# Nanobody variants against a RelE/ParE family toxin

The target is the RelE/ParE family toxin component of a toxin-antitoxin system from Campylobacterota.

Target sequence: MKIIKNISFDDNLLSILKYISKDSISRAKNFKNQLDKKIKNIPNMPFKARQSIHFNDIFVRDLIFKGYTIPYLIDEDLDVIVILDIFKWQTR

Starting nanobody, numbered sequentially along the chain: QLQLVESGGGLVQAGGSLRLSCTASGSSYNMGWFRQGPGKEREFVAVIWVRFGVTYYVDSVKGRFTISRDNAKNTLYLQMNSLKSEDTAVYYCAAAVAYNTGLYYWGKGTRVTVSS

Predicted complex (target, then binder):
Amino acid sequence: MKIIKNISFDDNLLSILKYISKDSISRAKNFKNQLDKKIKNIPNMPFKARQSIHFNDIFVRDLIFKGYTIPYLIDEDLDVIVILDIFKWQTR
Amino acid sequence: QLQLVESGGGLVQAGGSLRLSCTASGSSYNMGWFRQGPGKEREFVAVIWVRFGVTYYVDSVKGRFTISRDNAKNTLYLQMNSLKSEDTAVYYCAAAVAYNTGLYYWGKGTRVTVSS
Repeated sequence: MKIIKNISFDDNLLSILKYISKDSISRAKNFKNQLDKKIKNIPNMPFKARQSIHFNDIFVRDLIFKGYTIPYLIDEDLDVIVILDIFKWQTR
Repeated sequence: QLQLVESGGGLVQAGGSLRLSCTASGSSYNMGWFRQGPGKEREFVAVIWVRFGVTYYVDSVKGRFTISRDNAKNTLYLQMNSLKSEDTAVYYCAAAVAYNTGLYYWGKGTRVTVSS
């Protein structure tokens, strides 16, 4: 499965990394590396994460990572995972 | 059943531009373009996941082709710039009304010929 990232995920991730970097560049780097590893692993078990409470669609799942929610779409017909966004669940 | 009607095909010189349109009779989860060149199998060109506005392209058309959609008109567009002879094909509009059903609706196609 190929992983496709929506522009709002990229933009929001950059904003999150900038925020963490104000405290510690090392923590921002670790955050990104660990998140990339989690995202890379999604195709191994795409339905492992719970169904997204935000989209009411069984093919949209919520990956939870360090208090952030990363909704993603499973499109098996095109053999892709679409990373839709990243946000803090308390700020929705 | 979803009906798809393509238009905008024609003859164009290499380096030129053409815009394809596809009007759908109803809503869909994704819409996309495929093409079949002479003596070739049908190949993927571009897709838009309608609900999310996410787009994806085959590498050979990235930077030259732009997929877009007018939600009010249920109309999908493919803007084709910097056309090459290898872009010569019948272009098909395709749509899925639900994810992961394997059920796709297809238009009849519109012919694009790129001359040198």

All structures and binding changes described here are computed predictions, not measurements.

## The target's Phe55 and Phe59

What does Phe52Leu do in the starting nanobody?

It is predicted to impair binding, so the starting design remains the current lead. Leucine lies against the same target residues as phenylalanine: Phe55, Leu73 and Leu84. However, the binder's neighbouring Arg51 loses its hold on Phe55, while its Thr101 gains a backbone hydrogen bond to target Asp77. The larger, flat ring may fill this hydrophobic patch better.

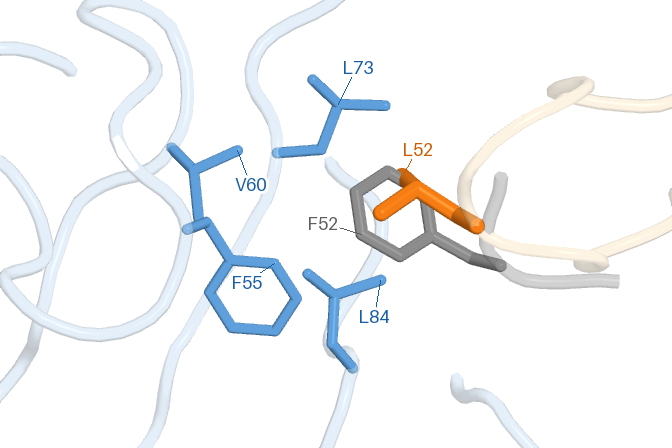
Phe52Leu, with the old side chain in gray, the new one in orange, and target Phe55, Val60, Leu73 and Leu84 in blue. The close-ups each come from a single predicted structure, whose polar contacts are dashed; the discussion ignores those that don't recur across predictions.

How do Tyr29Arg, Arg51Asn, Tyr99Met and Asn100Lys fare together?

The variant scores below the current lead. The new Arg29, Met99 and Lys100 all touch target Phe59, but position 99 lets go of target Leu73, and position 100 loses its hydrogen bonds to target Ile74, Glu76 and Asp77. Asn51 gives up arginine's contacts with target Phe55 and Asp57. These losses probably outweigh added packing, including some on target Val60 and Leu78, though no single replacement can be blamed.

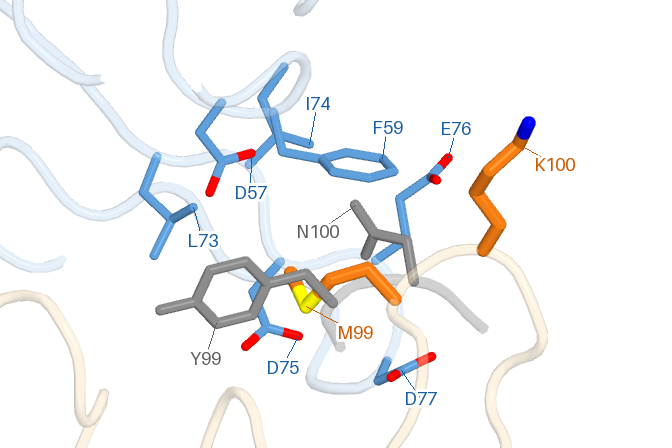
Asn100Lys and Tyr99Met near target Asp57, Phe59 and Leu73 through Asp77.

What happens with Asn30Gln, Arg51Thr, Phe52Gly and Asn100Glu?

Predicted binding falls sharply, and the nanobody cannot be placed reliably on the target. Glycine removes the ring that covers target Phe55, Leu73 and Leu84, and glutamate would bring a negative charge toward target Glu76 and Asp77. Either could contribute, as could disturbing the hydrogen bonds of binder Asn30 and Arg51.

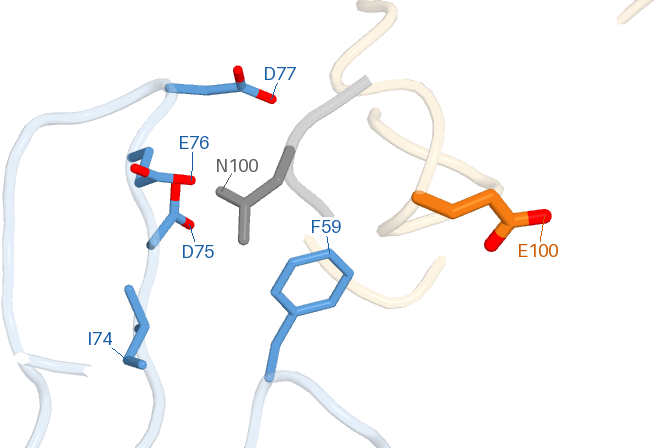
Asn100Glu laid onto the earlier design's pose, with target Phe59 and Ile74 through Asp77.

What about Phe52Leu, Val54Ala, Tyr99Phe and Thr101Asp?

This is a much poorer predicted binder, and its position on the target is uncertain. Phe52Leu alone costs less, so the other replacements appear to add harm. Alanine offers less surface to target Asn6 and Val82, position 99 loses its hydroxyl, and the new aspartate could repel target Asp77.

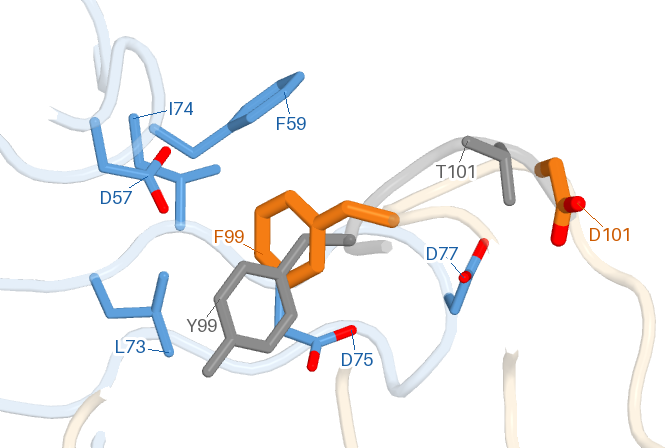
Tyr99Phe and Thr101Asp among target residues including Asp57, Phe59, Leu73 and Asp77.

What does Tyr99Asp do on its own?

It scores far below the current lead, with no dependable model of the complex. The binder's Tyr99 rests its ring on target Phe59 and Leu73. A short, charged aspartate is probably a poor cover for that nonpolar surface, especially with target Asp57 and Asp75 nearby.

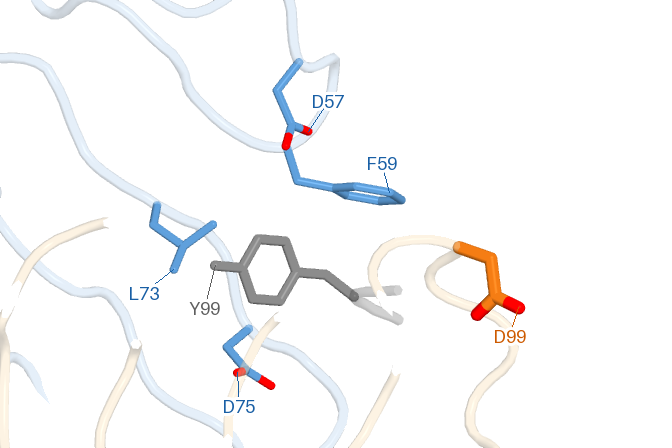
Tyr99Asp laid onto the earlier design's pose, beside target Asp57, Phe59, Leu73 and Asp75.

## The target's acidic stretch, Asp75 to Asp77

How does the design respond to Asn30Thr, Trp49Ala, Asn100Tyr and Tyr104Ser?

This step is predicted to impair binding greatly, and the new contacts cannot be trusted. In the current lead, all four positions meet the target's acidic stretch: Asn30 and Trp49 hydrogen-bond to Asp75, Asn100 to Glu76 and Asp77, and Tyr104 leans on Asp77. Alanine also strips away tryptophan's broad hydrophobic surface, but the step does not separate these effects.

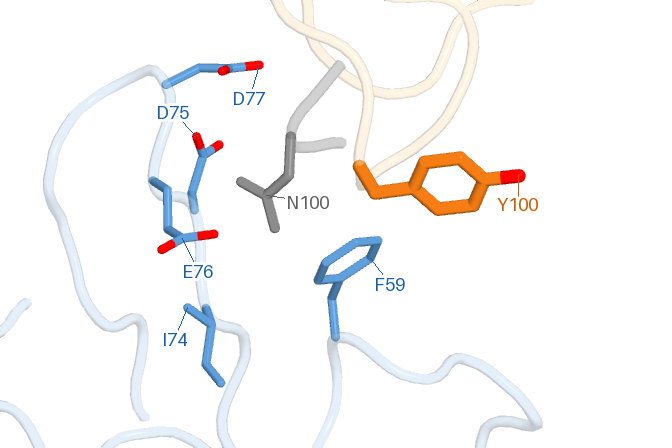
Asn100Tyr laid onto the earlier design's pose, near target Phe59 and Ile74 through Asp77.

What follows from Asn100Asp alone?

The result is a poorer predicted binder. Aspartate still fits against target Phe59 and Glu76, but the hydrogen bonds to the backbone of target Ile74 and Glu76 disappear, as does the one from its own backbone to Asp77. Asparagine's amide can donate hydrogen bonds, whereas the similarly shaped carboxylate cannot. That difference likely matters, and placing a negative charge beside Glu76 may add to the cost.

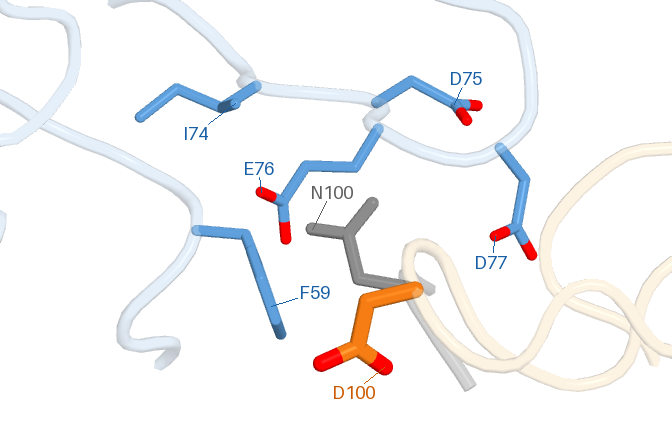
Asn100Asp with target Phe59, Ile74, Asp75, Glu76 and Asp77.

What follows from Asn30Ile alone?

It is predicted to improve binding greatly, and this variant becomes the current lead. Asparagine's hydrogen bond to target Asp75 is gone, and isoleucine only grazes Asp75 and Leu78. Elsewhere, binder Thr101 gains a backbone hydrogen bond to target Asp77, and binder Arg51 loses its salt bridge to target Asp57. These contacts do not explain so large a gain.

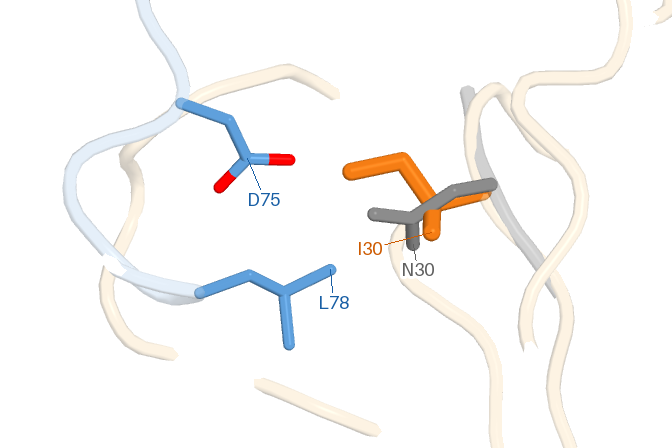
Asn30Ile beside target Asp75 and Leu78.

## The target's strands around Ile4 and Val82

With Ile30 carried forward, how does Val54Leu fare?

It scores below the current lead. Leucine keeps valine's contacts with target Asn6 and Val82 and also reaches Ile4, so lost contacts are not the explanation. Compact, beta-branched valine may simply suit the local shape better.

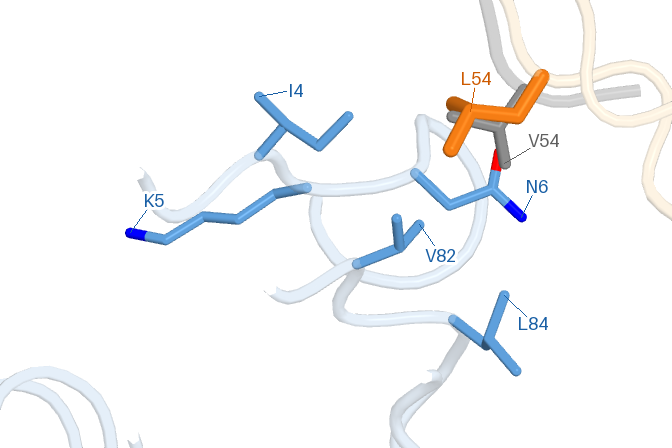
Val54Leu with target Ile4, Lys5, Asn6, Val82 and Leu84.

What is the effect of Trp49Lys?

The variant is a far poorer predicted binder, with no reliable placement. The binder's Trp49 spreads across target Ile4, Leu73, Leu78, Val80 and Val82 while touching and hydrogen-bonding to Asp75. Lysine could in principle pair with that aspartate, but a thin, charged chain probably cannot stand in for an aromatic ring among so many hydrophobic neighbours.

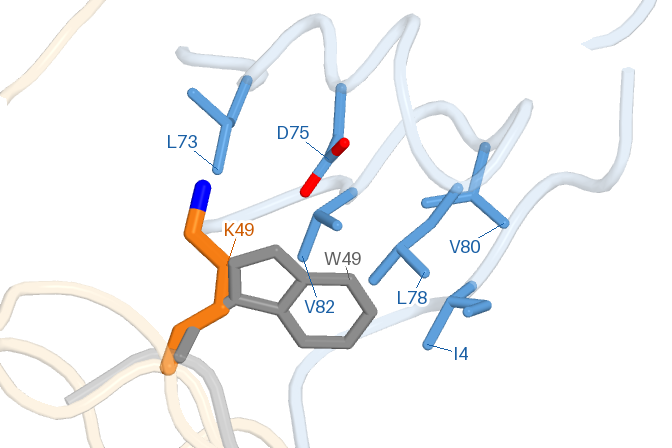
Trp49Lys laid onto the earlier design's pose, among target Ile4, Leu73, Asp75, Leu78, Val80 and Val82.

What if Trp49Lys comes with Val54Gly, Tyr56Trp and Asn100Arg?

The combination also scores far below the current lead, and how it would dock is unclear. Trp49Lys is enough for a large drop by itself, so little can be concluded about the others. They put at risk the packing on target Asn6 and Val82, the hydrogen bond from binder Tyr56 to target Lys2, and the bonds to the target's backbone at Ile74 and Glu76.

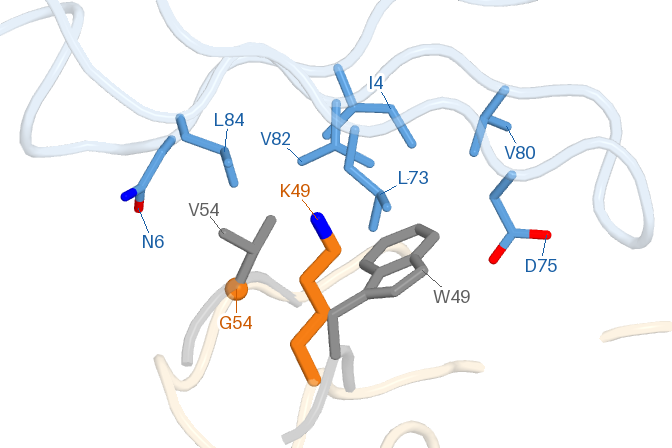
Trp49Lys and Val54Gly laid onto the earlier design's pose, with target residues including Ile4, Asn6, Asp75 and Val82.

## The target's loops at Phe55 and Asp77

What does Thr101Arg change?

Predicted binding stays about the same, and the replacement is not kept. The backbone hydrogen bond from binder position 101 to target Asp77 gives way to a glancing contact. Although the charges are opposite, the arginine forms no salt bridge with Asp77 in the model.

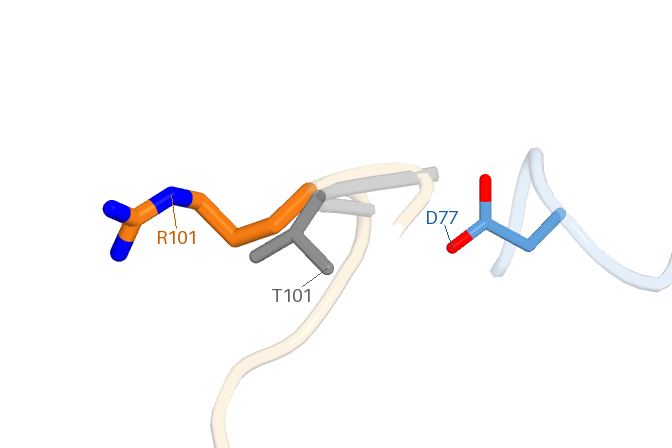
Thr101Arg next to target Asp77.

How do Arg51Ser, Phe52Leu, Tyr56Ile and Tyr99Asp do as a set?

They are predicted to impair binding severely, leaving the complex poorly defined. The binder gives up aromatic rings facing target Phe55, Ile4 and Phe59. Phe52Leu and Tyr99Asp each lower predicted binding in the starting design, which makes them plausible contributors here.

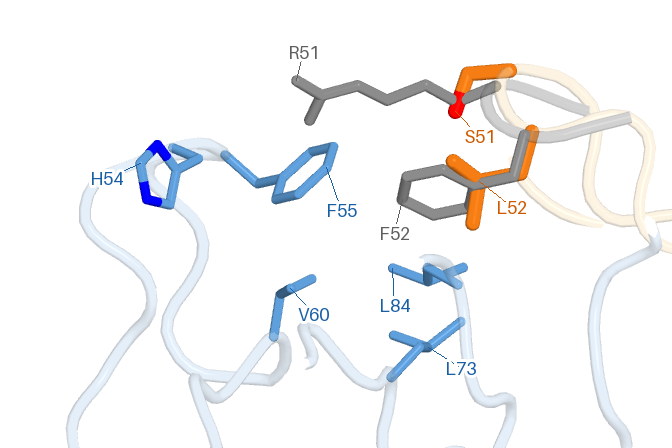
Phe52Leu and Arg51Ser laid onto the earlier design's pose, near target His54, Phe55, Val60, Leu73 and Leu84.

What comes of Tyr29Gly, Phe52Trp, Tyr99Arg and Asn100Lys?

This step scores far below the current lead, despite several new contacts. Binder Trp52 adds target Val60 and Leu73 to its neighbours, Arg99 and Lys100 form salt bridges with target Asp57 and Glu76 respectively, and packing grows on target Leu78 and Val80.

Against that, binder position 99 leaves target Leu73, position 100 loses its bonds to the target's backbone, and Gly29 makes no lasting contact. Hydrogen bonds from binder Tyr56 and Thr101 vanish too. Charge pairing seems unable to make up for the original fit, though the replacements cannot be judged separately.

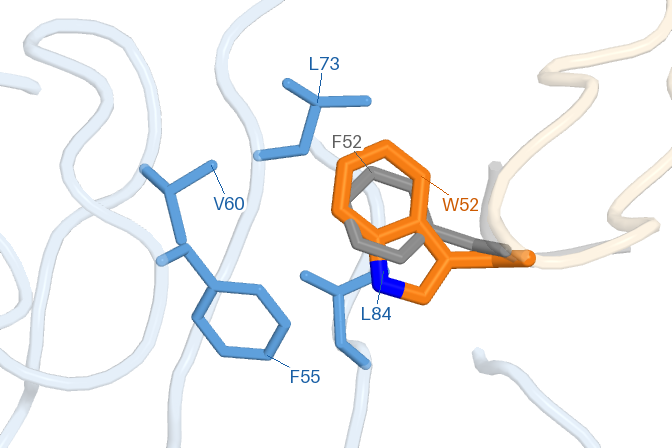
Phe52Trp with target Phe55, Val60, Leu73 and Leu84.

What does Arg51Gly change?

It scores about level with the current lead, which keeps its arginine. Glycine loses both the packing against target Phe55 and the hydrogen bond to that residue's backbone, and binder Thr101 loses its bond to target Asp77. These contacts apparently contribute little, however useful they look in the structure.

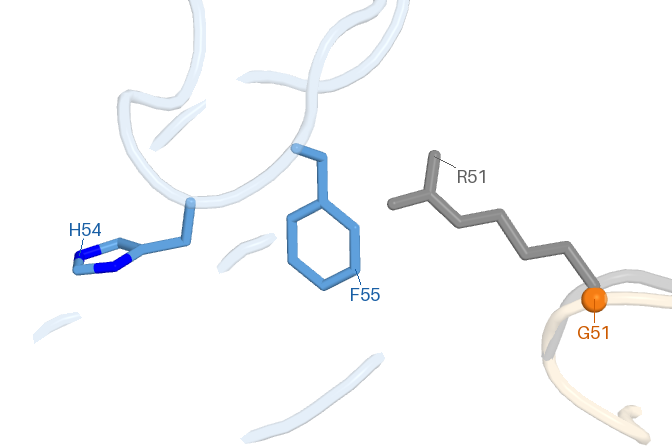
Arg51Gly beside target His54 and Phe55.

Where do Arg51Thr, Val54Gln, Asn100Tyr and Thr101Asn leave the design?

They make it a much poorer predicted binder, without a trustworthy pose. Since binder positions 51 and 101 each tolerate a different replacement, suspicion falls more on 54 and 100. Glutamine would set a polar group against target Val82, and tyrosine is unlikely to reproduce asparagine's bonds to the target's backbone.

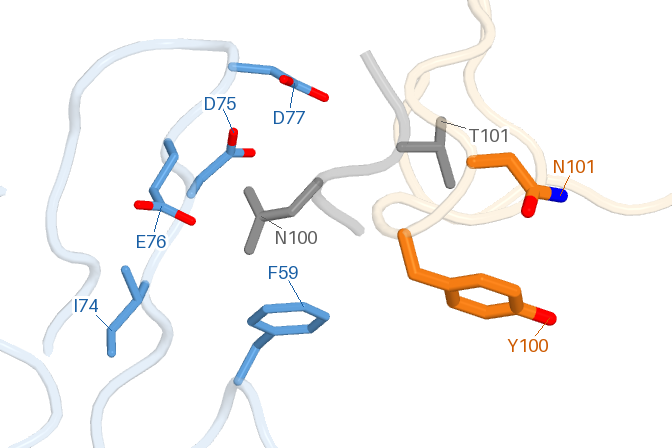
Asn100Tyr and Thr101Asn laid onto the earlier design's pose, with target Phe59 and Ile74 through Asp77.

## The target's Leu78 and its neighbours

How does Tyr104Trp fare?

It is predicted to improve binding and is carried into the current lead. Tyrosine only brushes target Asp77 and Leu78, whereas tryptophan settles against both and hydrogen-bonds to Asp77. The larger ring, with its NH donor, seems well matched to a spot where an acid adjoins a hydrophobic residue. The gain comes even though binder Thr101 loses its bond to Asp77.

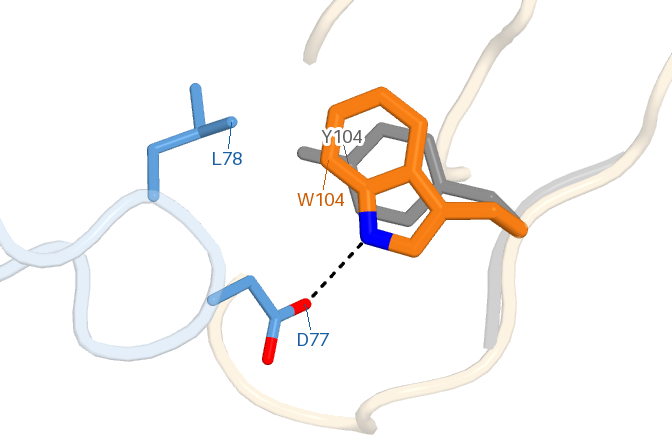
Tyr104Trp beside target Asp77 and Leu78.

With Trp104 in place, how does Asn100Val fare?

It scores far below the current lead. Valine makes no consistent contact, giving up the packing on target Phe59 and Glu76 and the bonds to the backbone of Ile74 and Glu76. Binder Tyr99 also leaves target Leu73, and Trp104 leaves Leu78, while other binder residues gain contacts with target Lys2, Leu78 and Val80. This rearrangement suggests that asparagine's amide anchors its whole loop.

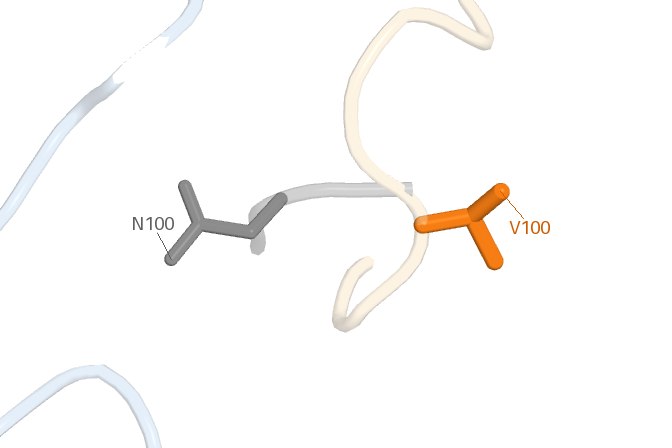
Asn100Val, with the old binder laid onto the new pose and no target residue close enough to be drawn.

What happens with Ser28Ala, Tyr29Lys, Trp49Tyr and Ala96Thr?

The variant is a better predicted binder, and all four replacements are kept. Tyr49 preserves the hydrogen bond to target Asp75 and the packing on Leu73, Asp75 and Val82, but no longer reaches Ile4, Leu78 or Val80. Binder Val54 now meets target Ile4, binder Tyr56 meets target Val80, and binder Asp59 forms a salt bridge with target Lys2.

Positions 28 and 96 have no stable target contact before or after, and Lys29, like the tyrosine it replaces, only skims target Asp57. A smaller ring at 49 may let its neighbours move closer, but the gain belongs to the set.

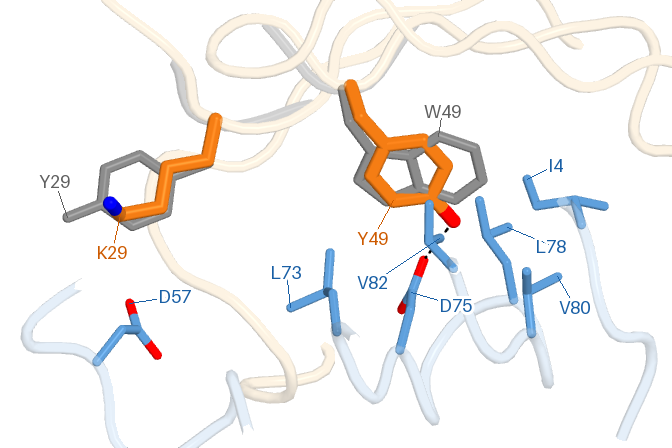
Trp49Tyr and Tyr29Lys with target Ile4, Asp57, Leu73, Asp75, Leu78, Val80 and Val82.

## The whole interface

The best design overall carries Ser28Ala, Tyr29Lys, Asn30Ile, Trp49Tyr, Ala96Thr and Tyr104Trp. It is a far better predicted binder than the start, and its interface is modelled with confidence.

Final sequence: QLQLVESGGGLVQAGGSLRLSCTASGSAKIMGWFRQGPGKEREFVAVIYVRFGVTYYVDSVKGRFTISRDNAKNTLYLQMNSLKSEDTAVYYCAATVAYNTGLWYWGKGTRVTVSS

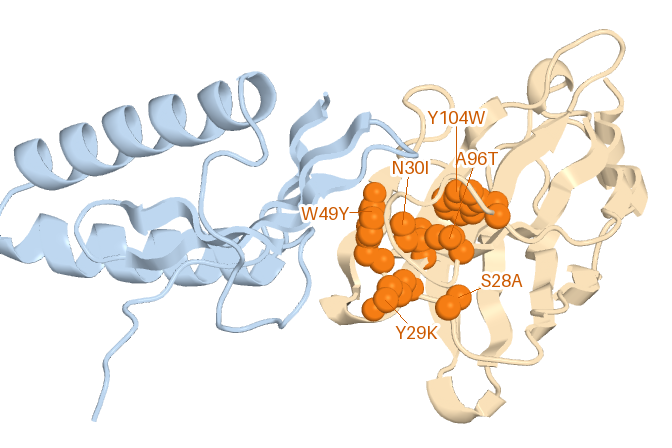
The final complex, with the target in pale blue, the binder in pale orange and the side chains that differ from the start as orange spheres.

What does this target want from a binder?

The predictions favor aromatic rings over its hydrophobic surface. At binder position 49, tyrosine or tryptophan covers target Leu73 and Val82 while hydrogen-bonding to Asp75. Phe52 suits target Phe55 and Leu84, and Tyr99 suits target Phe59 and Leu73. At binder position 54, valine is preferred to leucine.

Along the acidic stretch, the predictions favor neutral, well-placed hydrogen-bond donors: Asn100 against the target's backbone at Ile74 and Glu76, and Trp104 against target Asp77 and Leu78. Every variant that replaces Asn100 scores lower. Isoleucine is strongly preferred to asparagine at binder position 30, for reasons the contacts leave open, while positions 51 and 101 show some freedom.

The predictions argue against lysine at 49, aspartate at 99 or 100, valine at 100 and leucine at 52. They also give no support to trading Tyr99 and Asn100 for positive charges, even when those charges form salt bridges with the target.